The target is a putative ribonuclease H-like domain-containing protein from Senna tora, and the sequence shown may be a single domain of it.

Target sequence: MELEVAEPPECGSLKFNVDGSCWRHNNSISCGGVLRDSDGRWITGFVRRMGKGNSLTAEMWAIYSSLQIAWDNRLKDIIIETDSLLAITLIKDGVDRFHPLKPLVSAICNLADRIGNINFTHSFREGNRVANALASSGHCMDFGLYSLDIPPSSCILLVEDDIRGVLFPRGFAG

Starting minibinder, 65 residues: MIRYEILDDEEDFLLIQAINDKGDELQIKKEGSLEVYAGDKVYEAESLEEAFEIVKKVLEELEKQ

Predicted structure:
């Protein structure tokens, strides 16, 4: 049986796990992300509260926000990991001029080119638990981007689990 | 009240987000032509002044509904 864990990046690489969140009752969107080193240790994180939108818009904002933080901190060689295969597809293929996400897709592509060596990868939701928790937490915040130099208490156990390589659910066969 | 944020401002690319207190948001993008994105609608503008005017009119209308 193959065991699934949130994998830290390869040695010397940085990984930004990102996720969007949308409340269906009021269309509120927020997003969050966590940047970690190859040992799985927290470097920085974010929560961003946006206005109204849908889940795909929230996912795209998550990717954009991770690149904005990477650029502002002069980081390079970053893996951006999301559980939204559609968002990755739109970024790689592009969208037409009239697509509602054209502005964000353009900004993402421009930032990725400026930063250099950005890789977009897909993760299953089990491998993105910290980002999911951060994204969900933003719905009660004021609009804007909030940087997180240390893990908030709501995420500490999830971060520690990822460092230890605990599978959820973990296979006791190993 | 409308809050504006410059998301990207480069020689070849400008992106500005506008959001009102209700959470309605529009984006002004310049990538060649200058455009305002409001959900599924895209408006062309000839100047930043016109783009901001479009943003104000659209958000004001949404606030009245």
């Amino acid at each position: 049986m193959e065991l699934e864990v949130a994998e830290p990046p390869e040695c010397g690489s940085l990984k930004f796990n990102v996720d969007g969140s949308c409340w269906r009752h009021n269309n509120s969107i927020s997003c969050g992300g966590v940047l970690r080193d190859s040992d799985g240790r927290w470097i920085t994180g974010f929560v961003r509260r946006m206005g109204k939108g849908n889940s795909l818009t929230a996912e795209m904002w998550a990717i954009y926000s991770s690149l904005q933080i990477a650029w502002d901190n002069r980081l390079k060689d970053i893996i951006i990991e999301t559980d939204s295969l559609l968002a990755i597809t739109l970024i790689k293929d592009g969208v037409d001029r009239f697509h509602p996400l054209k502005p964000l897709v353009s900004a993402i592509c421009n930032l990725a080119d400026r930063i250099g060596n950005i890789n977009f990868t897909h993760s299953f939701r089990e491998g993105n638990r910290v980002a999911n928790a951060l994204a969900s937490s933003g719905h009660c915040m004021d609009f804007g981007l909030y940087s997180l130099d240390i893990p908030p208490s709501s995420c500490i156990l999830l971060v520690e689990d990822d460092i230890r390589g605990v599978l959820f659910p973990r296979g006791f066969a190993g | 009240m409308i809050r504006y944020e410059i998301l990207d401002d480069e020689e070849d690319f400008l992106l500005i987000q506008a959001i009102n207190d209700k959470g309605d948001e529009l984006q002004i993008k310049k990538e060649g032509s200058l455009e305002v994105y409001a959900g599924d609608k895209v408006y062309e503008a000839e100047s930043l002044e016109e783009a901001f005017e479009i943003v104000k009119k659209v958000l004001e209308e949404l606030e009245k509904q």

The site combines target helices, bearing W61, Y64, P103 and R114, with a strand carrying R48, M50 and G51. Loops contribute K52, R97, F98 and F143. The binder meets this surface mainly with its strands.

Every structure and outcome described here comes from computational prediction, not measurement. Each design is compared with the template, the best design so far.

## Design 1: V42→K

Binder V42, in strand 5, rests against target F98. With lysine here, the design ranks far lower and is set aside. No reliable pose emerges, but a long, charged side chain is probably a poor partner for the aromatic ring.

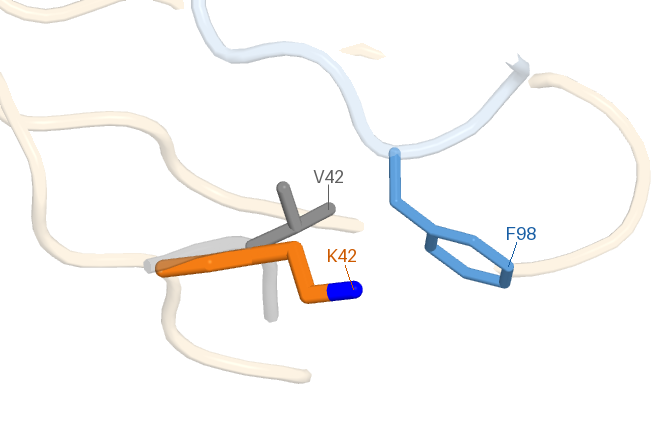
V42→K beside target F98, with the old side chain in gray, the new one in orange and target residues in blue. Throughout, dashed lines are the polar contacts of just the one model drawn; some don't hold up in repeat predictions, and the text doesn't count them.

## Design 2: V42→A

This substitution shortens the same valine beside target F98. Predicted binding is essentially unchanged, and the template keeps valine. Alanine still touches F98, while binder E25 gains contact with target M50 and G51, and binder S33 hydrogen-bonds to target R97. A small nonpolar group seems sufficient here.

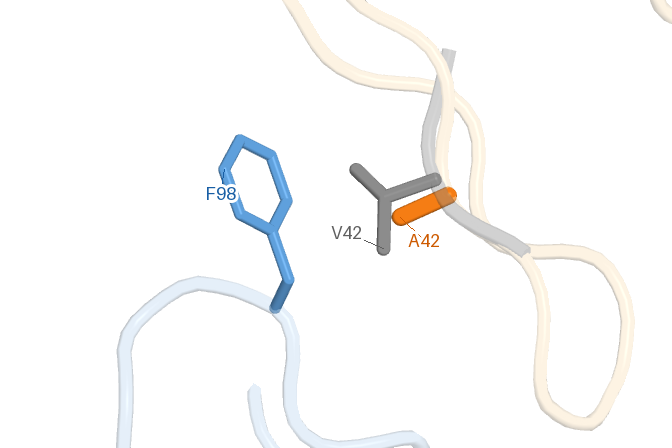
V42→A beside target F98.

## Design 3: F13→Y

Binder F13, in strand 2, lies against S106 and A107 on a target helix. Tyrosine adds a hydroxyl to its ring. The modelled interaction gets much weaker, so phenylalanine stays. The binder cannot be placed with confidence; possibly the hydroxyl finds neither room nor a hydrogen-bond partner against the helix.

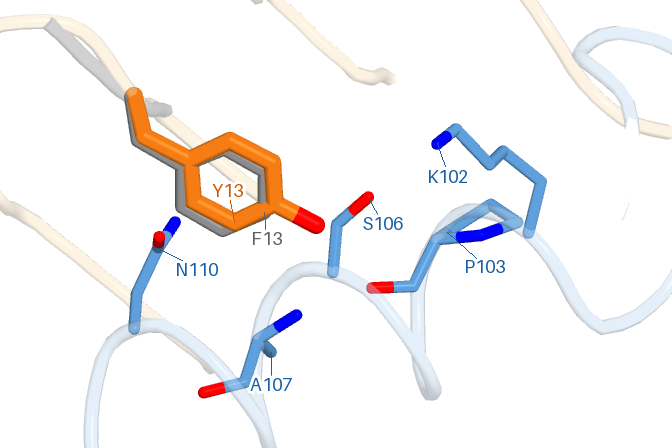
F13→Y laid onto the template's pose, with target K102, P103, S106, A107 and N110.

## Design 4: G23→E

Binder G23, in strand 3, makes a backbone-to-backbone hydrogen bond with target K52. The glutamate variant is predicted to bind far more weakly and is dropped.

E23 keeps that bond, contacts target K52 and F143, and forms a salt bridge with target R49. Binder E25 gains contact with target G51, but binder D24 loses its salt bridge to K52. That loss, or strain in a backbone suited to glycine, may outweigh the added contacts.

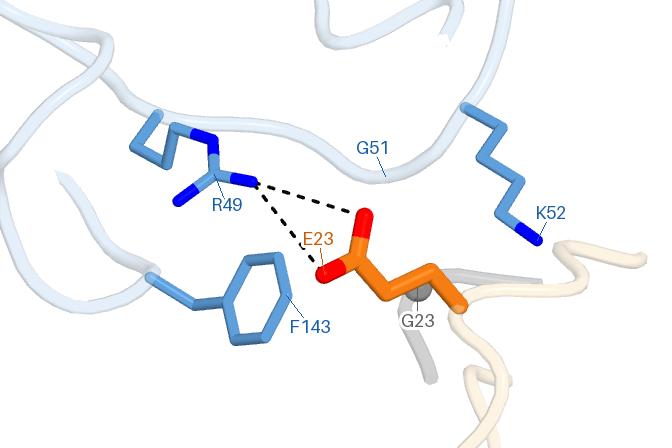
G23→E with target R49, G51, K52 and F143.

## Design 5: E10→T

In strand 1, binder E10 lies against target R114 and forms a salt bridge with it. With threonine, the design ranks higher and becomes the template.

T10 only grazes R114, while binder E25 gains packing against target M50 and G51. The contacts do not clearly explain the gain. Binder D8 also pairs with R114, so another acid nearby may be redundant.

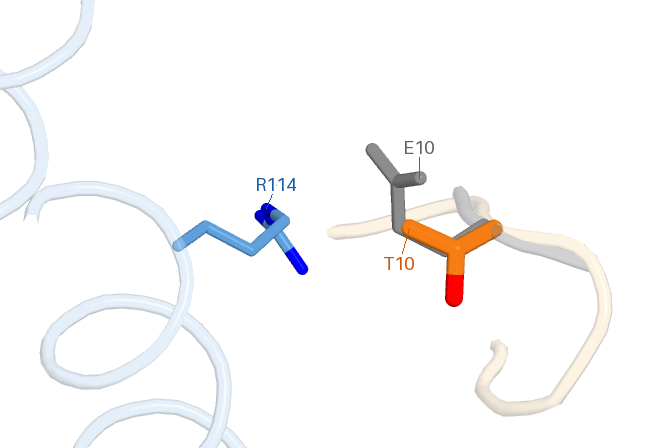
E10→T beside target R114.

## Design 6: G23→W

Tryptophan replaces the binder glycine whose backbone bonds to target K52. Predicted binding is far weaker, and the template stands. There is no dependable pose to inspect. Since glutamate also fares badly, the likely problem is having a side chain here, whether charged or aromatic.

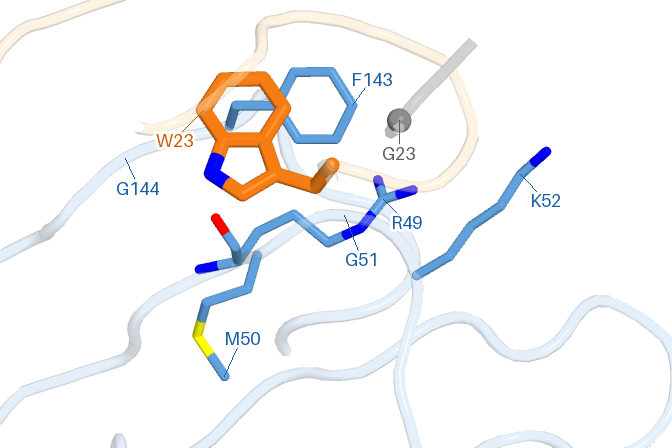
G23→W laid onto the template's pose, with target R49, M50, G51, K52, F143 and G144.

## Design 7: R3→W

In the template, binder R3 of strand 1 just brushes target F143. Tryptophan leaves the ranking about the same and is not adopted. W3 makes no lasting contact with the target, suggesting that this position is too peripheral to exploit the aromatic ring of F143.

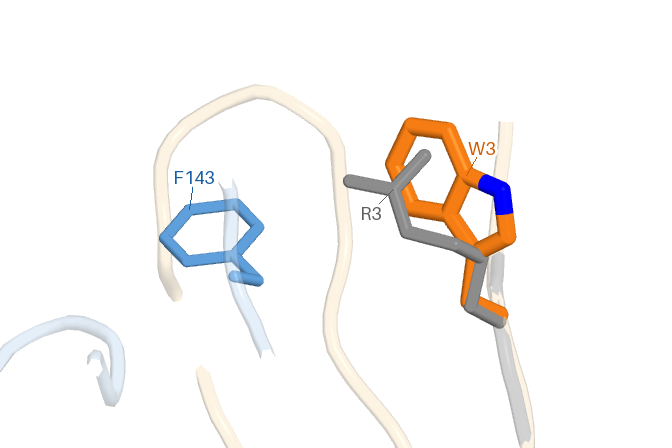
R3→W near target F143.

## Design 8: S33→K

Binder S33 sits in a loop, in light contact with target R97. With lysine, the modelled interaction hardly changes, and serine is retained. K33 brings a positive charge near that of R97, but a flexible side chain on a loop can presumably ease the repulsion.

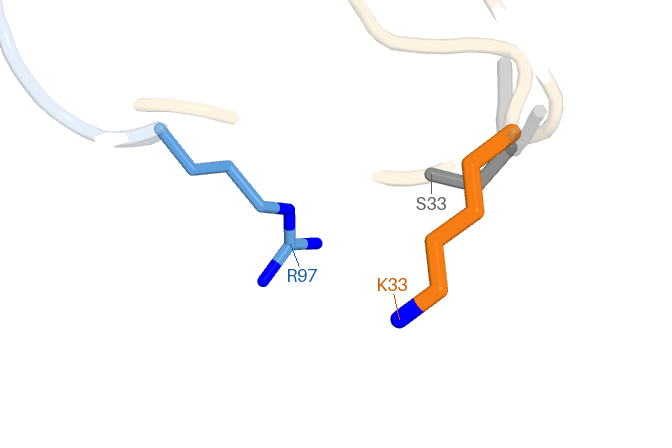
S33→K near target R97.

## Design 9: E44→V

Binder E44, in strand 5, forms a salt bridge with target R97. The valine design ranks about level with the template, which remains in place. V44 has no persistent target contact. The lost bridge seems to contribute little, perhaps because binder E35 also pairs with R97.

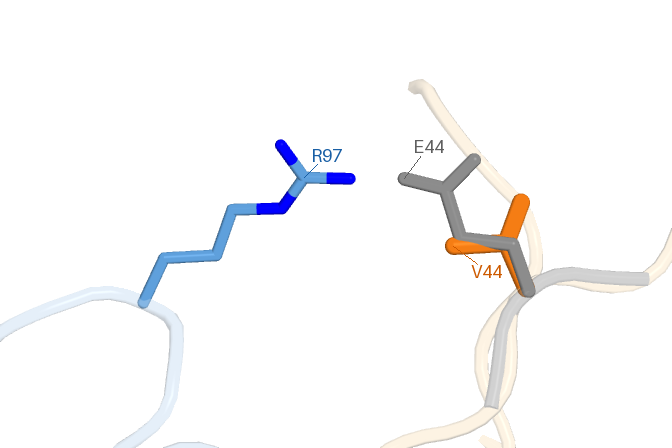
E44→V near target R97.

## Design 10: D8→G

This substitution removes the side chain of binder D8, in strand 1, which forms a salt bridge with target R114. The design ranks far lower and is discarded. G8 makes no consistent contact with the target. With E10 already replaced, R114 probably lacks an acidic partner, and glycine may also loosen the strand.

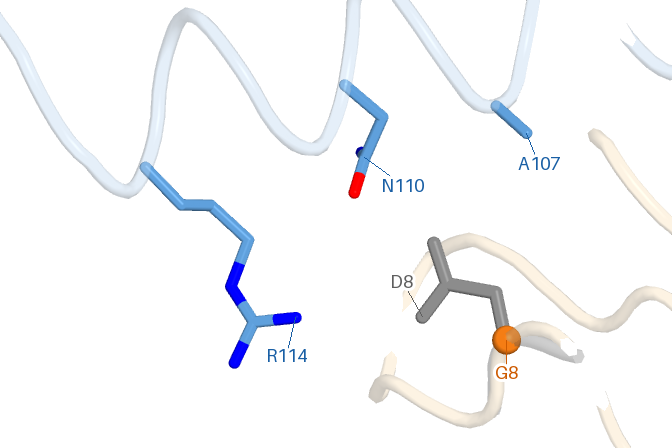
D8→G with target A107, N110 and R114.

## Design 11: D8→E + Q27→F

Binder D8, the partner of target R114, is lengthened, while binder Q27, which rests on target P103 from strand 3, becomes aromatic. The design is predicted to bind more tightly, and both substitutions enter the template.

E8 keeps the salt bridge, hydrogen-bonds to target Y64 and lies against Y64 and L111. F27 meets target W61, P103 and L104. Binder I19 gains contact with target G51, while binder E25 loses its packing against M50 and G51 and its hydrogen bond to G51. Longer reach at position 8 and better hydrophobic coverage at 27 could each help, but their effects cannot be separated.

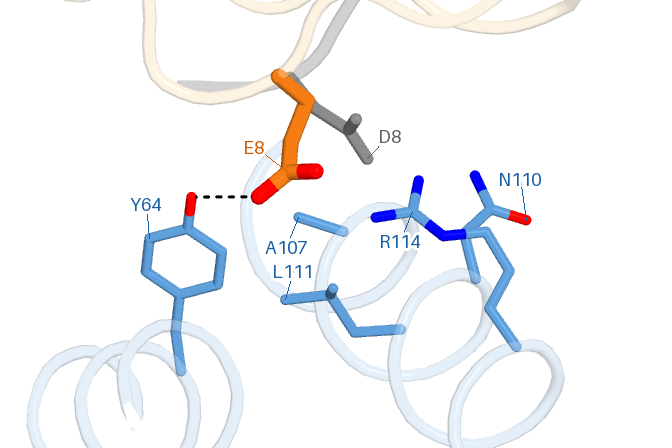
D8→E with target Y64, A107, N110, L111 and R114.

## Design 12: V42→D

Aspartate replaces the binder valine that touches target F98. The modelled interaction gets weaker, so valine stays. D42 still contacts the ring. Alanine is tolerated here whereas lysine and aspartate are not, which suggests that either charge is costly beside this nonpolar surface.

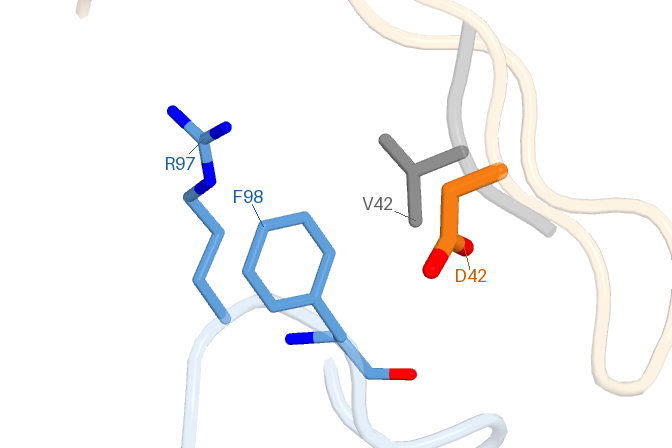
V42→D with target R97 and F98.

## Design 13: R3→Q + E44→D

These substitutions alter binder R3, which skims target F143, and binder E44, which pairs with target R97. Predicted binding stays about the same, and neither is carried forward. Q3 remains at the fringe of F143, and D44 preserves the salt bridge. As before, both positions appear permissive.

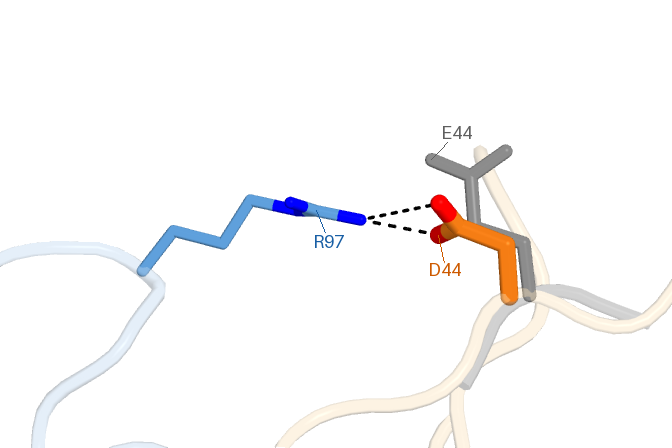
E44→D beside target R97.

## Design 14: E8→T + I19→F

Binder E8 engages target Y64, L111 and R114, while binder I19, in strand 2, touches target G51 and F143. With threonine and phenylalanine in their places, the design is predicted to bind much more weakly, and the template is unchanged.

T8 keeps only the hydrogen bond to Y64, and F19 contacts F143 alone. Binder T10 now leans on R114 but supplies no charge. Losing the acid at position 8 is a plausible cause, consistent with D8→G, although the bulkier F19 may also contribute.

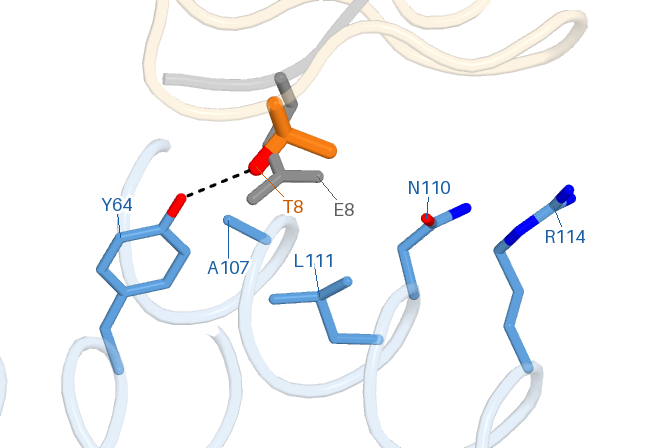
E8→T with target Y64, A107, N110, L111 and R114.

## Design 15: E25→N

In the template, binder E25 of strand 3 makes only glancing contact with target M50, G51 and W61. Predicted binding is stronger with asparagine, and this design becomes the template.

N25 hydrogen-bonds to the backbone of target K52, and binder Q17 to that of target M50. Packing is lost between binder F13 and target N110, and between binder I19 and target G51. A short, neutral amide, able to donate as well as accept hydrogen bonds, probably suits this stretch of backbone better than a carboxylate.

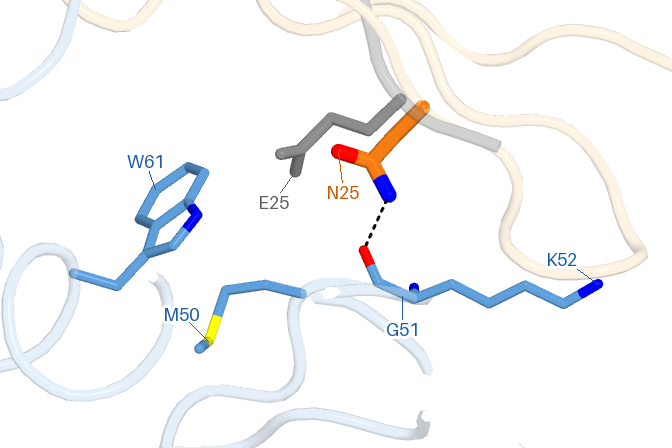
E25→N with target M50, G51, K52 and W61.

## Design 16: G23→A

Alanine adds a methyl group to binder G23, the backbone partner of target K52. The design ranks far lower, and glycine is kept.

The pose shifts, leaving A23 in faint contact with target G51 and K52, and binder D21 gains a backbone hydrogen bond to K52. Farther away, binder E5 loses its salt bridge to target R48, and binder L7 loses its hydrogen bond and packing with target Y64. Together with the glutamate and tryptophan results, this suggests that the local spacing or backbone geometry requires glycine.

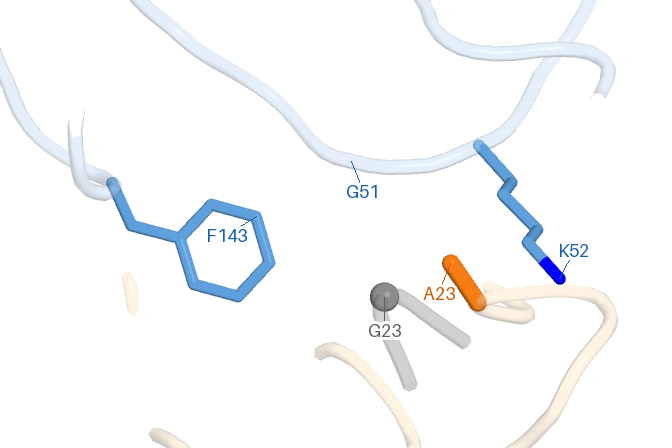
G23→A with target G51, K52 and F143.

## The resulting binder

The best design overall is design 15, carrying D8→E + E10→T + E25→N + Q27→F. It ranks far higher than the starting binder, and its interface is predicted with confidence.

Final sequence: MIRYEILEDTEDFLLIQAINDKGDNLFIKKEGSLEVYAGDKVYEAESLEEAFEIVKKVLEELEKQ

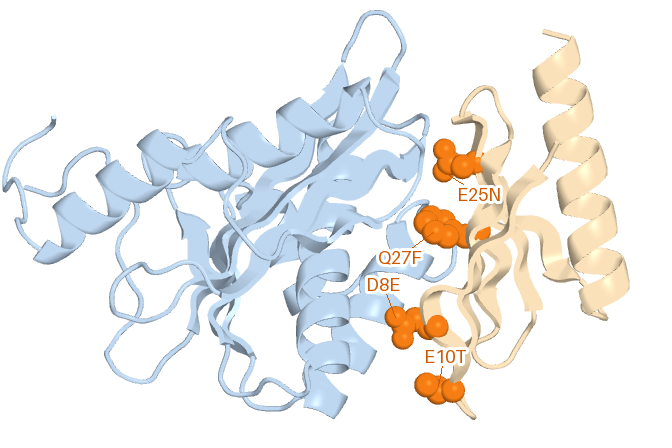
The final complex, with the target in pale blue, the binder in pale orange and side chains that differ from the start as orange spheres.

The predictions favor a nonpolar center against the target helices: binder L7 on target W61 and Y64, L15 on P103, F13 on S106 and A107, and F27 across W61, P103 and L104. Beside it, they favor an acid at binder position 8 for target R114, with glutamate also reaching Y64 and L111. E8 and F27 are supported as a pair, and L7 and L15 by their contacts alone.

Near target K52, the models prefer glycine at binder position 23 and a short amide at 25. Elsewhere on the binder, threonine is preferred to glutamate at 10, and a small nonpolar residue at 42 suits target F98. Binder positions 3, 33 and 44 tolerate the changes tried. The predictions argue against adding a side chain at 23, a ring hydroxyl at 13 or a charge at 42, and against removing the acid at 8.